The target is a DUF4186 domain-containing protein from Eubacteriales.

Target sequence: MIRLKDNIEDLLDSLSKSKFRGSFHLNKKMKDYVKEKGFDKIKLDARDLITKRIAPENPNNDGKQTPMRQVHPVFIAQHATGCCCRGCLERIHGIKKGHELSSEEIDYVVNTLMLWIQRKMSKD

Starting binder sequence: NEYLKIYKEVLKEMGIKNYEEIVKKVENSSAGKSLKVLPESYSNLGEESKLPEDIHSKIEKLFMKAGMLWDKGKLSDKKFLKILKKIKKILNQ

Co-folded model of the target and the binder:
Amino acid sequence: MIRLKDNIEDLLDSLSKSKFRGSFHLNKKMKDYVKEKGFDKIKLDARDLITKRIAPENPNNDGKQTPMRQVHPVFIAQHATGCCCRGCLERIHGIKKGHELSSEEIDYVVNTLMLWIQRKMSKD
Amino acid sequence: NEYLKIYKEVLKEMGIKNYEEIVKKVENSSAGKSLKVLPESYSNLGEESKLPEDIHSKIEKLFMKAGMLWDKGKLSDKKFLKILKKIKKILNQ
């Protein structure tokens, strides 16, 4: 559990080399949205979206309803990092199904998403 | 060839207006490159898509299946064509 937090940067490096996971990007509209709102607002959005959509023990939208369309930067980050569903959280991050995400687990997911977004904003 | 025909139909039925340009871009490409371009083009529809959300959910699951096969080195042209046919069937339902 704690080891995943210690390896977030290494995990993102590995995911960036994945053919599919590494193919996710923020388009111009999404980058402009991040610039307009600022990272603090995007982090609040990420926490709200994760708490509502992923954290419940039995999410109604597990993997099926995290959009792949460029409508919010957090959704794209979720797919790029494997935080898009409880199945992906278990397989990629070792966060098991069968419980509501703890505050520590939510913090880990949010930090992972924000690190990915920050990296994408600093490239180019 | 059947692959490019179905790929074009999927793009068109998803509402991607520049589908001819995209087909040209991938006409000599592997399944992996075609897979990369298809979700990107779909993704850029944003909120302008006319598709119902349950249809979005279904085709997005198939994109994920193809992507995981691609990452494992298991996405052949034959397997990708089968996935494209499933997407086309969903779009026609």

All structures and binding effects here are computed predictions, not laboratory measurements.

Does the K36->Q/M64->K/D71->N variant hold the target as well as the starting design? Binder K36, in helix 3, rests against target S23. In helix 4, M64 lies against target F20 and M68, while D71 touches F20 and hydrogen-bonds to S18 and the backbone of K19 and F20. No, it is predicted to hold far less well, and the starting design stays. No reliable bound structure emerges. A charged lysine beside hydrophobic residues may be costly, but this round cannot single out a cause.

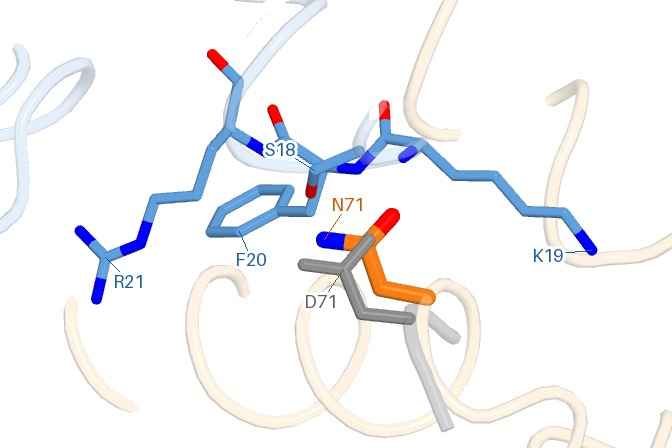
D71->N, laid onto the starting design's pose near target S18, K19, F20 and R21, with the old side chain gray, the new one orange and the target blue. Throughout, dashed lines are the polar contacts of just the one model drawn; the text goes by what most predictions agree on, which may be fewer bonds.

Is binding better after M68->D, or not? The binder's M68, in helix 4, only grazes target F20 and R91. Better, by prediction, and this becomes the best design so far. The aspartate forms a salt bridge with target R21, so a loose contact probably gives way to a useful charge pair. Binder E48 also pairs with target K29, M64 reaches target F24, and D71 bonds to the backbone of target R21.

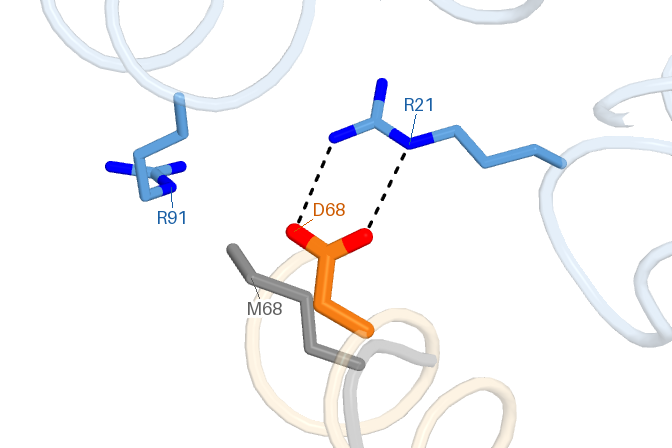
M68->D beside target R21 and R91.

What does P39->V do to affinity? This proline in binder helix 3 sits against target F20 and M68. It raises predicted affinity greatly, and the valine is carried forward. The contacts do not explain why: V39 keeps only F20, binder E60 loses a salt bridge to target R69, and M64 leaves target F24 and H79. Perhaps valine, which has the backbone NH that proline lacks, lets the helix settle better.

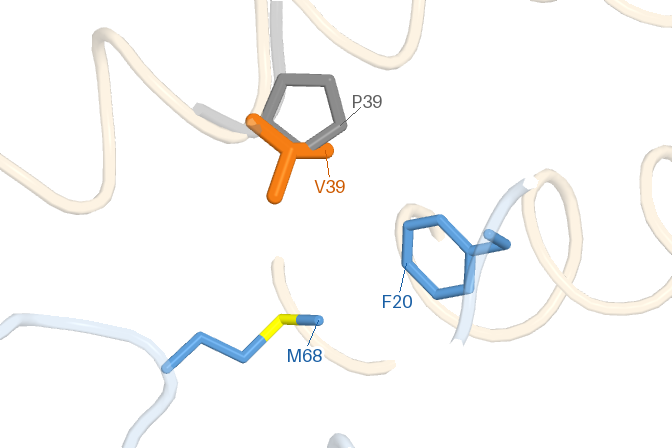
P39->V beside target F20 and M68.

Does K25->A/E60->D/D68->M make a better or a worse binder? Binder K25, in helix 2, has no lasting target contact. E60, in helix 4, lies against target P67 and M68 and bonds to the latter's backbone, and D68 pairs with target R21. A better binder, in the model, and all three substitutions are kept. A25 stays clear of the target, D60 keeps the packing without the hydrogen bond, and the restored methionine skims target F20 and R91. Binder M64 now meets R21. No substitution can be credited alone, but the salt bridge at position 68 appears dispensable.

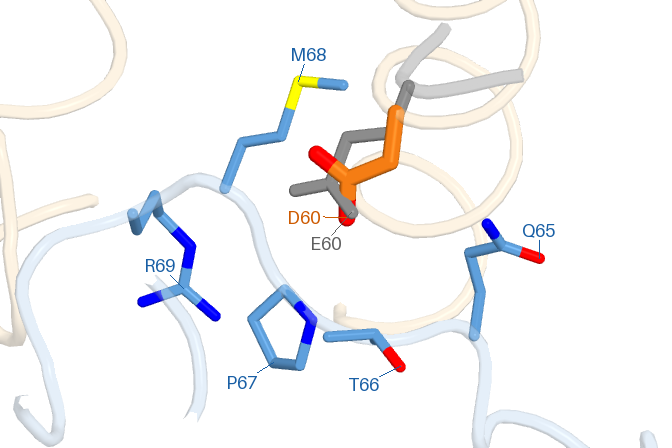
E60->D along target Q65 through R69.

Does the variant with only D71->N hold on as well as the best design so far? Binder D71 still engages target S18, K19 and F20. Yes, about as well in the prediction, so D71 stays. Asparagine loses the bond to the K19 backbone but keeps those to S18 and the F20 backbone. The site seems to need hydrogen bonding more than charge, which makes this substitution an unlikely sole cause of the first round's result.

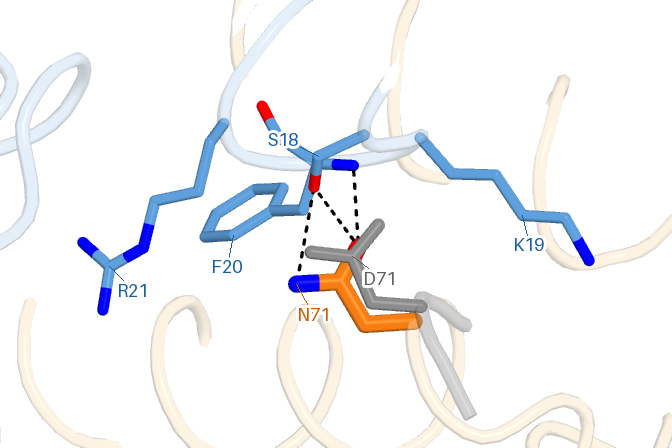
D71->N beside target S18, K19, F20 and R21.

Is binding better after N44->L/D60->H/F63->L, or not? Binder N44, in helix 3, hydrogen-bonds to target N27. In helix 4, D60 touches target P67 and M68, and F63 also leans on M68. Not better: predicted binding is far worse, and the set is dropped. L44 cannot make the side-chain bond and hardly reaches N27. L63 still meets M68, and H60 bonds to target H79 and the T66 backbone. Meanwhile, binder E40, Y42 and S43 lose contacts with target H25, R69 and M68, respectively, so a loosened helix 3 may outweigh the new bonds.

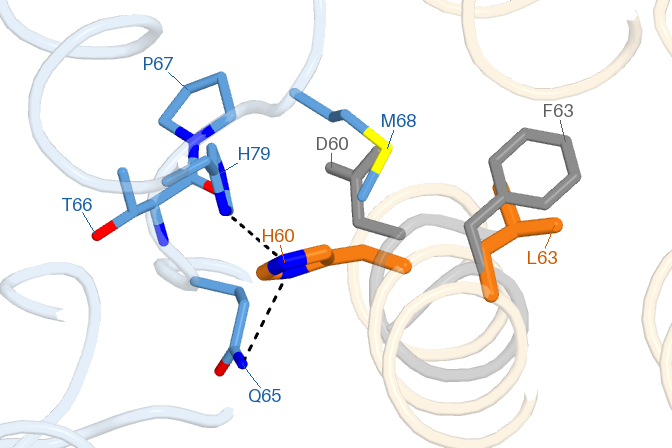
D60->H and F63->L near target T66, P67, M68 and H79.

What does Y42->H/S43->N/D60->S do to affinity? In binder helix 3, Y42 lies against target R69, while S43 bonds to the target's M68 backbone and to Q70, including backbone to backbone. D60 touches target P67 and M68. It lowers computed affinity sharply, and none of it is kept. H42 and S60 each bond to the M68 backbone, but N43 retains only the backbone-to-backbone bond with Q70. Target R69 loses both the tyrosine and its hydrogen bond with binder H56. Disturbing this close polar network is a plausible cause, though the blame cannot be divided.

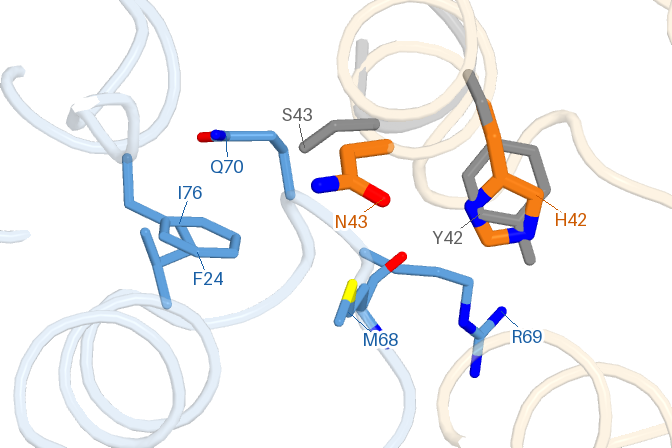
Y42->H and S43->N near target M68, R69 and Q70.

Does D71->E make the binder better or worse? The aspartate bonds to target S18 and the backbone of K19 and F20. Neither; predicted binding stays comparable, and D71 remains. Glutamate makes the same bonds, suggesting room for a slightly longer side chain that accepts hydrogen bonds.

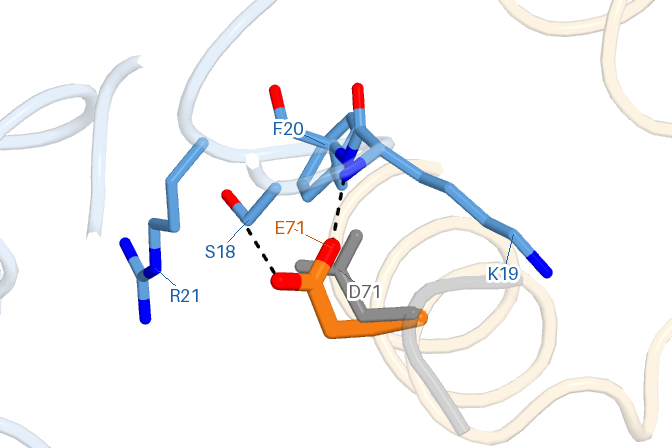
D71->E beside target S18, K19, F20 and R21.

Does the E40->D variant grip the target as well as before? Binder E40, in helix 3, rests against target H25. Yes, it is expected to grip about as well, and E40 stays. The shorter aspartate only brushes target S23 and H25, so close contact here probably contributes little.

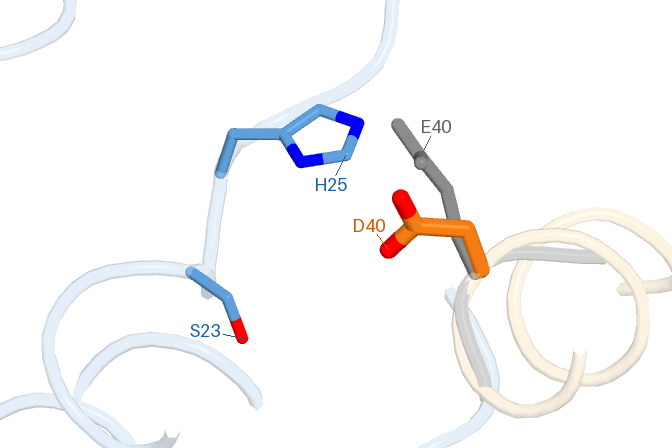
E40->D near target S23 and H25.

Is binding better after H56->R, or not? Binder H56, in helix 4, lies against target R69 and hydrogen-bonds to it. No, it is predicted to be worse, and the histidine stays. Arginine still touches R69, but loses the bond and brings positive charge next to positive charge. A neutral histidine can accept a hydrogen bond from arginine, which likely makes it the better partner.

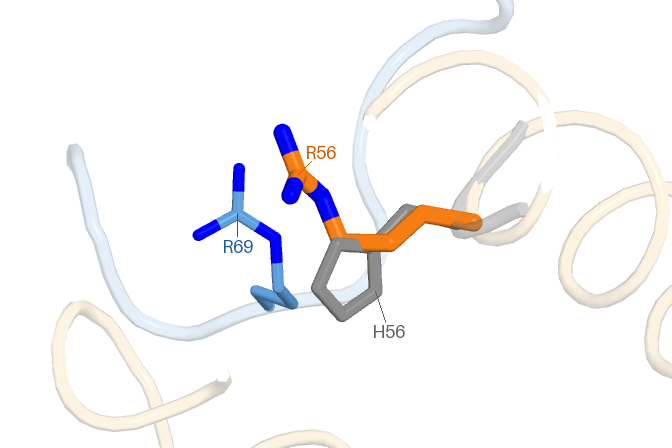
H56->R beside target R69.

What does E40->Q/K61->Y/M68->Q do to affinity? Binder E40 touches target H25, K61 in helix 4 touches target Q65, and binder M68 grazes target F20 and R91. Nothing meaningful; modelled affinity holds steady, and the set is not adopted. Q40 adds a bond to the target's S23 backbone, Y61 keeps Q65, and Q68 lies loosely near target R21, C88 and R91. These positions look permissive, although opposing effects could cancel.

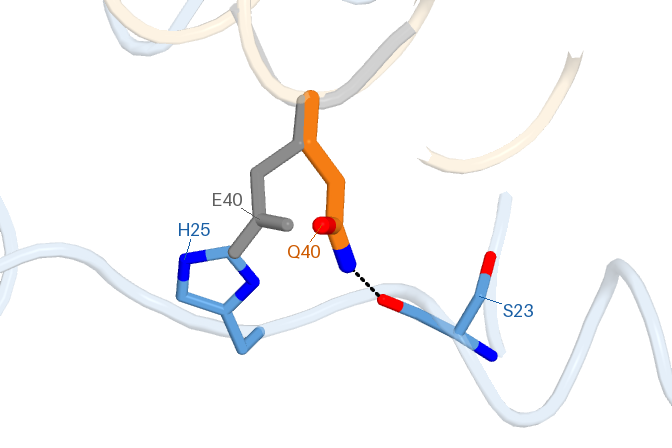
E40->Q beside target S23 and H25.

Does M68->Q alone give a better or a worse binder? The binder's methionine has only faint contact with target F20 and R91. Neither, according to the prediction, so it stays. Glutamine is similarly distant from target F20, R21, C88 and R91. With so little contact, trading a hydrophobic side chain for a neutral polar one probably matters little.

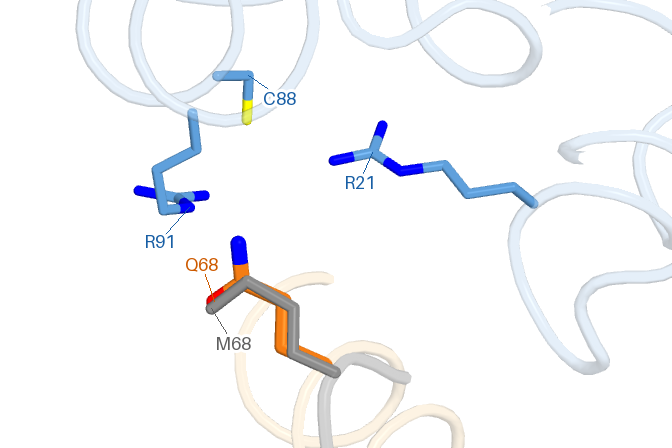
M68->Q near target R21, C88 and R91.

Does the S57->H variant hold on as well as before? Binder S57, in helix 4, scarcely reaches target Q65. Yes, computed binding is about the same, and the serine remains. Histidine touches target K64 and bonds to the Q65 backbone. Such additions may gain little because they replace bonds that this loop could make with water.

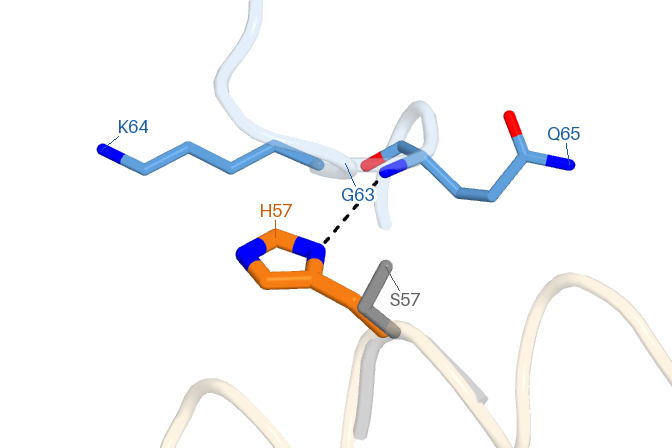
S57->H near target G63, K64 and Q65.

Is binding better after E40->D/G46->W/W70->Q, or not? Binder E40 touches target H25, loop residue G46 bonds through its backbone to target R69, and W70, in helix 4, covers target K19 and F20. It is not: the prediction is far worse, and the set is discarded. D40 bonds to H25, and W46 lies on target R69 and V71 without the backbone bond. Q70 in the binder only skims K19 and F20. Binder S43 also loses hydrogen bonds, and E47 leaves V71. Since E40->D was neutral alone, the likelier causes are bulk in the loop, loss of the broad aromatic at position 70, or both.

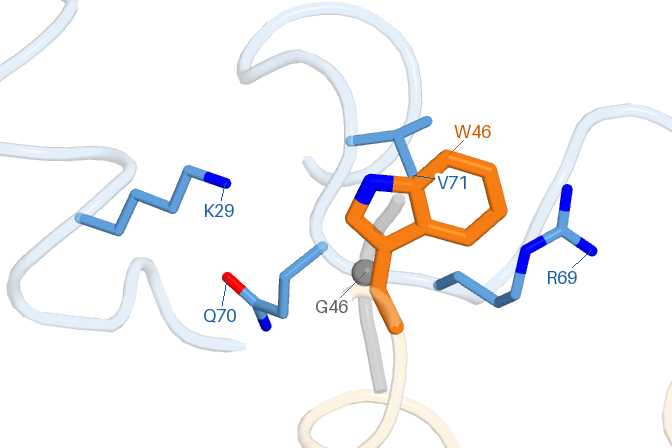
G46->W near target K29, R69, Q70 and V71.

What does K61->Q do to affinity? The binder's lysine lies alongside target Q65. Very little; predicted affinity holds, and K61 stays. Glutamine keeps the contact, and binder S57 gains a bond to the Q65 backbone. As with tyrosine earlier, the positive charge seems unnecessary.

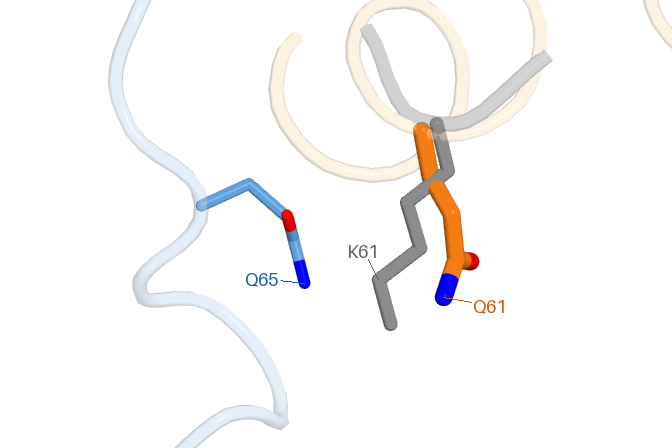
K61->Q beside target Q65.

Does M64->G make a better or a worse binder? Binder M64 lies against target R21 and M68. Neither; it is modelled as comparable, and the methionine is retained. Glycine hardly meets M68, while binder L35 gains contact with target F20 and D60 trades packing on M68 for a bond to its backbone. Either these shifts compensate or the methionine contributes less than its contacts suggest.

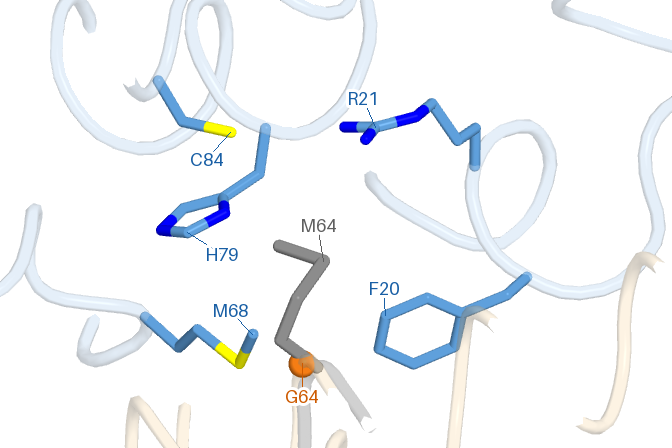
M64->G near target F20, R21, M68, H79 and C84.

Does the H56->R/M64->F/W70->Y variant hold the target as well as before? Binder H56 bonds to target R69, M64 touches target R21 and M68, and W70 covers target K19 and F20. No, it is predicted to hold far less well and is set aside. R56 again crowds R69 with like charge, F64 meets target M68 and C88, and Y70 keeps the tryptophan's partners. The drop exceeds that of H56->R alone, so one or both aromatic substitutions probably add a cost that the contacts do not reveal.

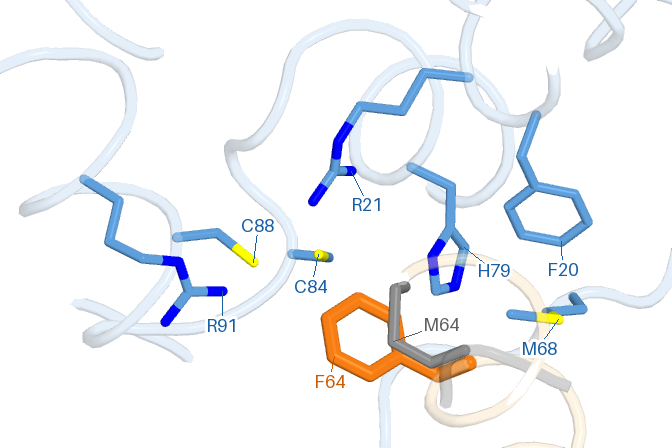
M64->F near target F20, R21, M68 and C88.

Is binding better after K36->Q/Y42->F/D60->E, or not? Binder K36 touches target S23, Y42 touches target R69, and D60 touches target P67 and M68. No, predicted binding is worse, and the best design so far stands. Q36 keeps S23 and E60 regains the M68 backbone bond, but F42 drifts from R69 and binder H56 loses its bond there. The tyrosine's hydroxyl may help organize this site, though it was never changed alone.

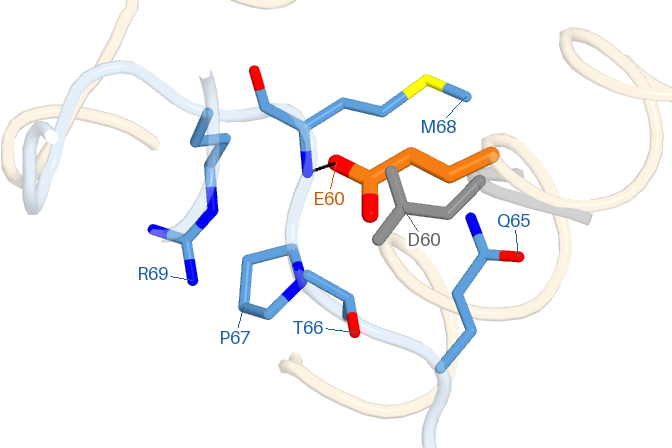
D60->E along target Q65 through R69.

The overall best design comes from the fourth round. It differs from the start by K25->A/P39->V/E60->D and is predicted to bind far better, with a confidently modelled interface.

Final binder sequence: NEYLKIYKEVLKEMGIKNYEEIVKAVENSSAGKSLKVLVESYSNLGEESKLPEDIHSKIDKLFMKAGMLWDKGKLSDKKFLKILKKIKKILNQ

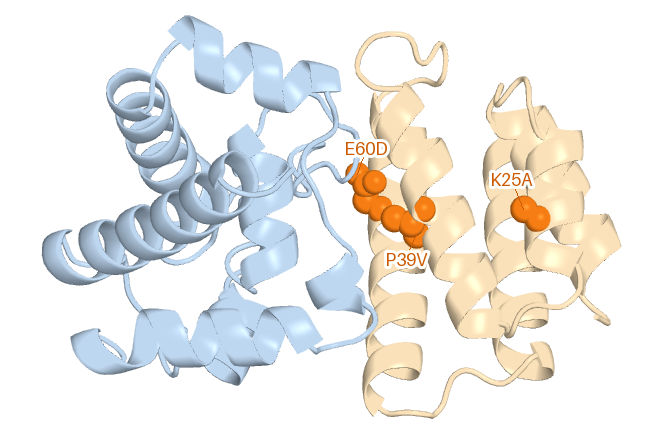
The final complex, with the target pale blue, the binder pale orange and side chains that differ from the start as orange spheres.

The predictions favor a binder that engages two target stretches, P67 through V71 and S18 through R21. Around target R69, they favor binder Y42, the acidic E53 as a salt-bridge partner, and histidine rather than a positive arginine at position 56. They also favor keeping the small S43 and G46 for their hydrogen bonds, N44 against target N27, and D60 and F63 against target M68, although those preferences rest on combined substitutions.

At the other stretch, they favor the broad W70 over target K19 and F20, also untested alone, and a hydrogen-bond acceptor at position 71, where aspartate, asparagine and glutamate all serve. Valine in place of proline at binder position 39, beside F20, gives the largest predicted gain.

Binder positions 40, 57, 61 and 68 tolerate some variety, and 64 accepts glycine, though lysine and phenylalanine there appear only in much poorer variants. Above all, the predictions discourage positive charge beside target R69 and trading away the bonds around it for extra contacts elsewhere.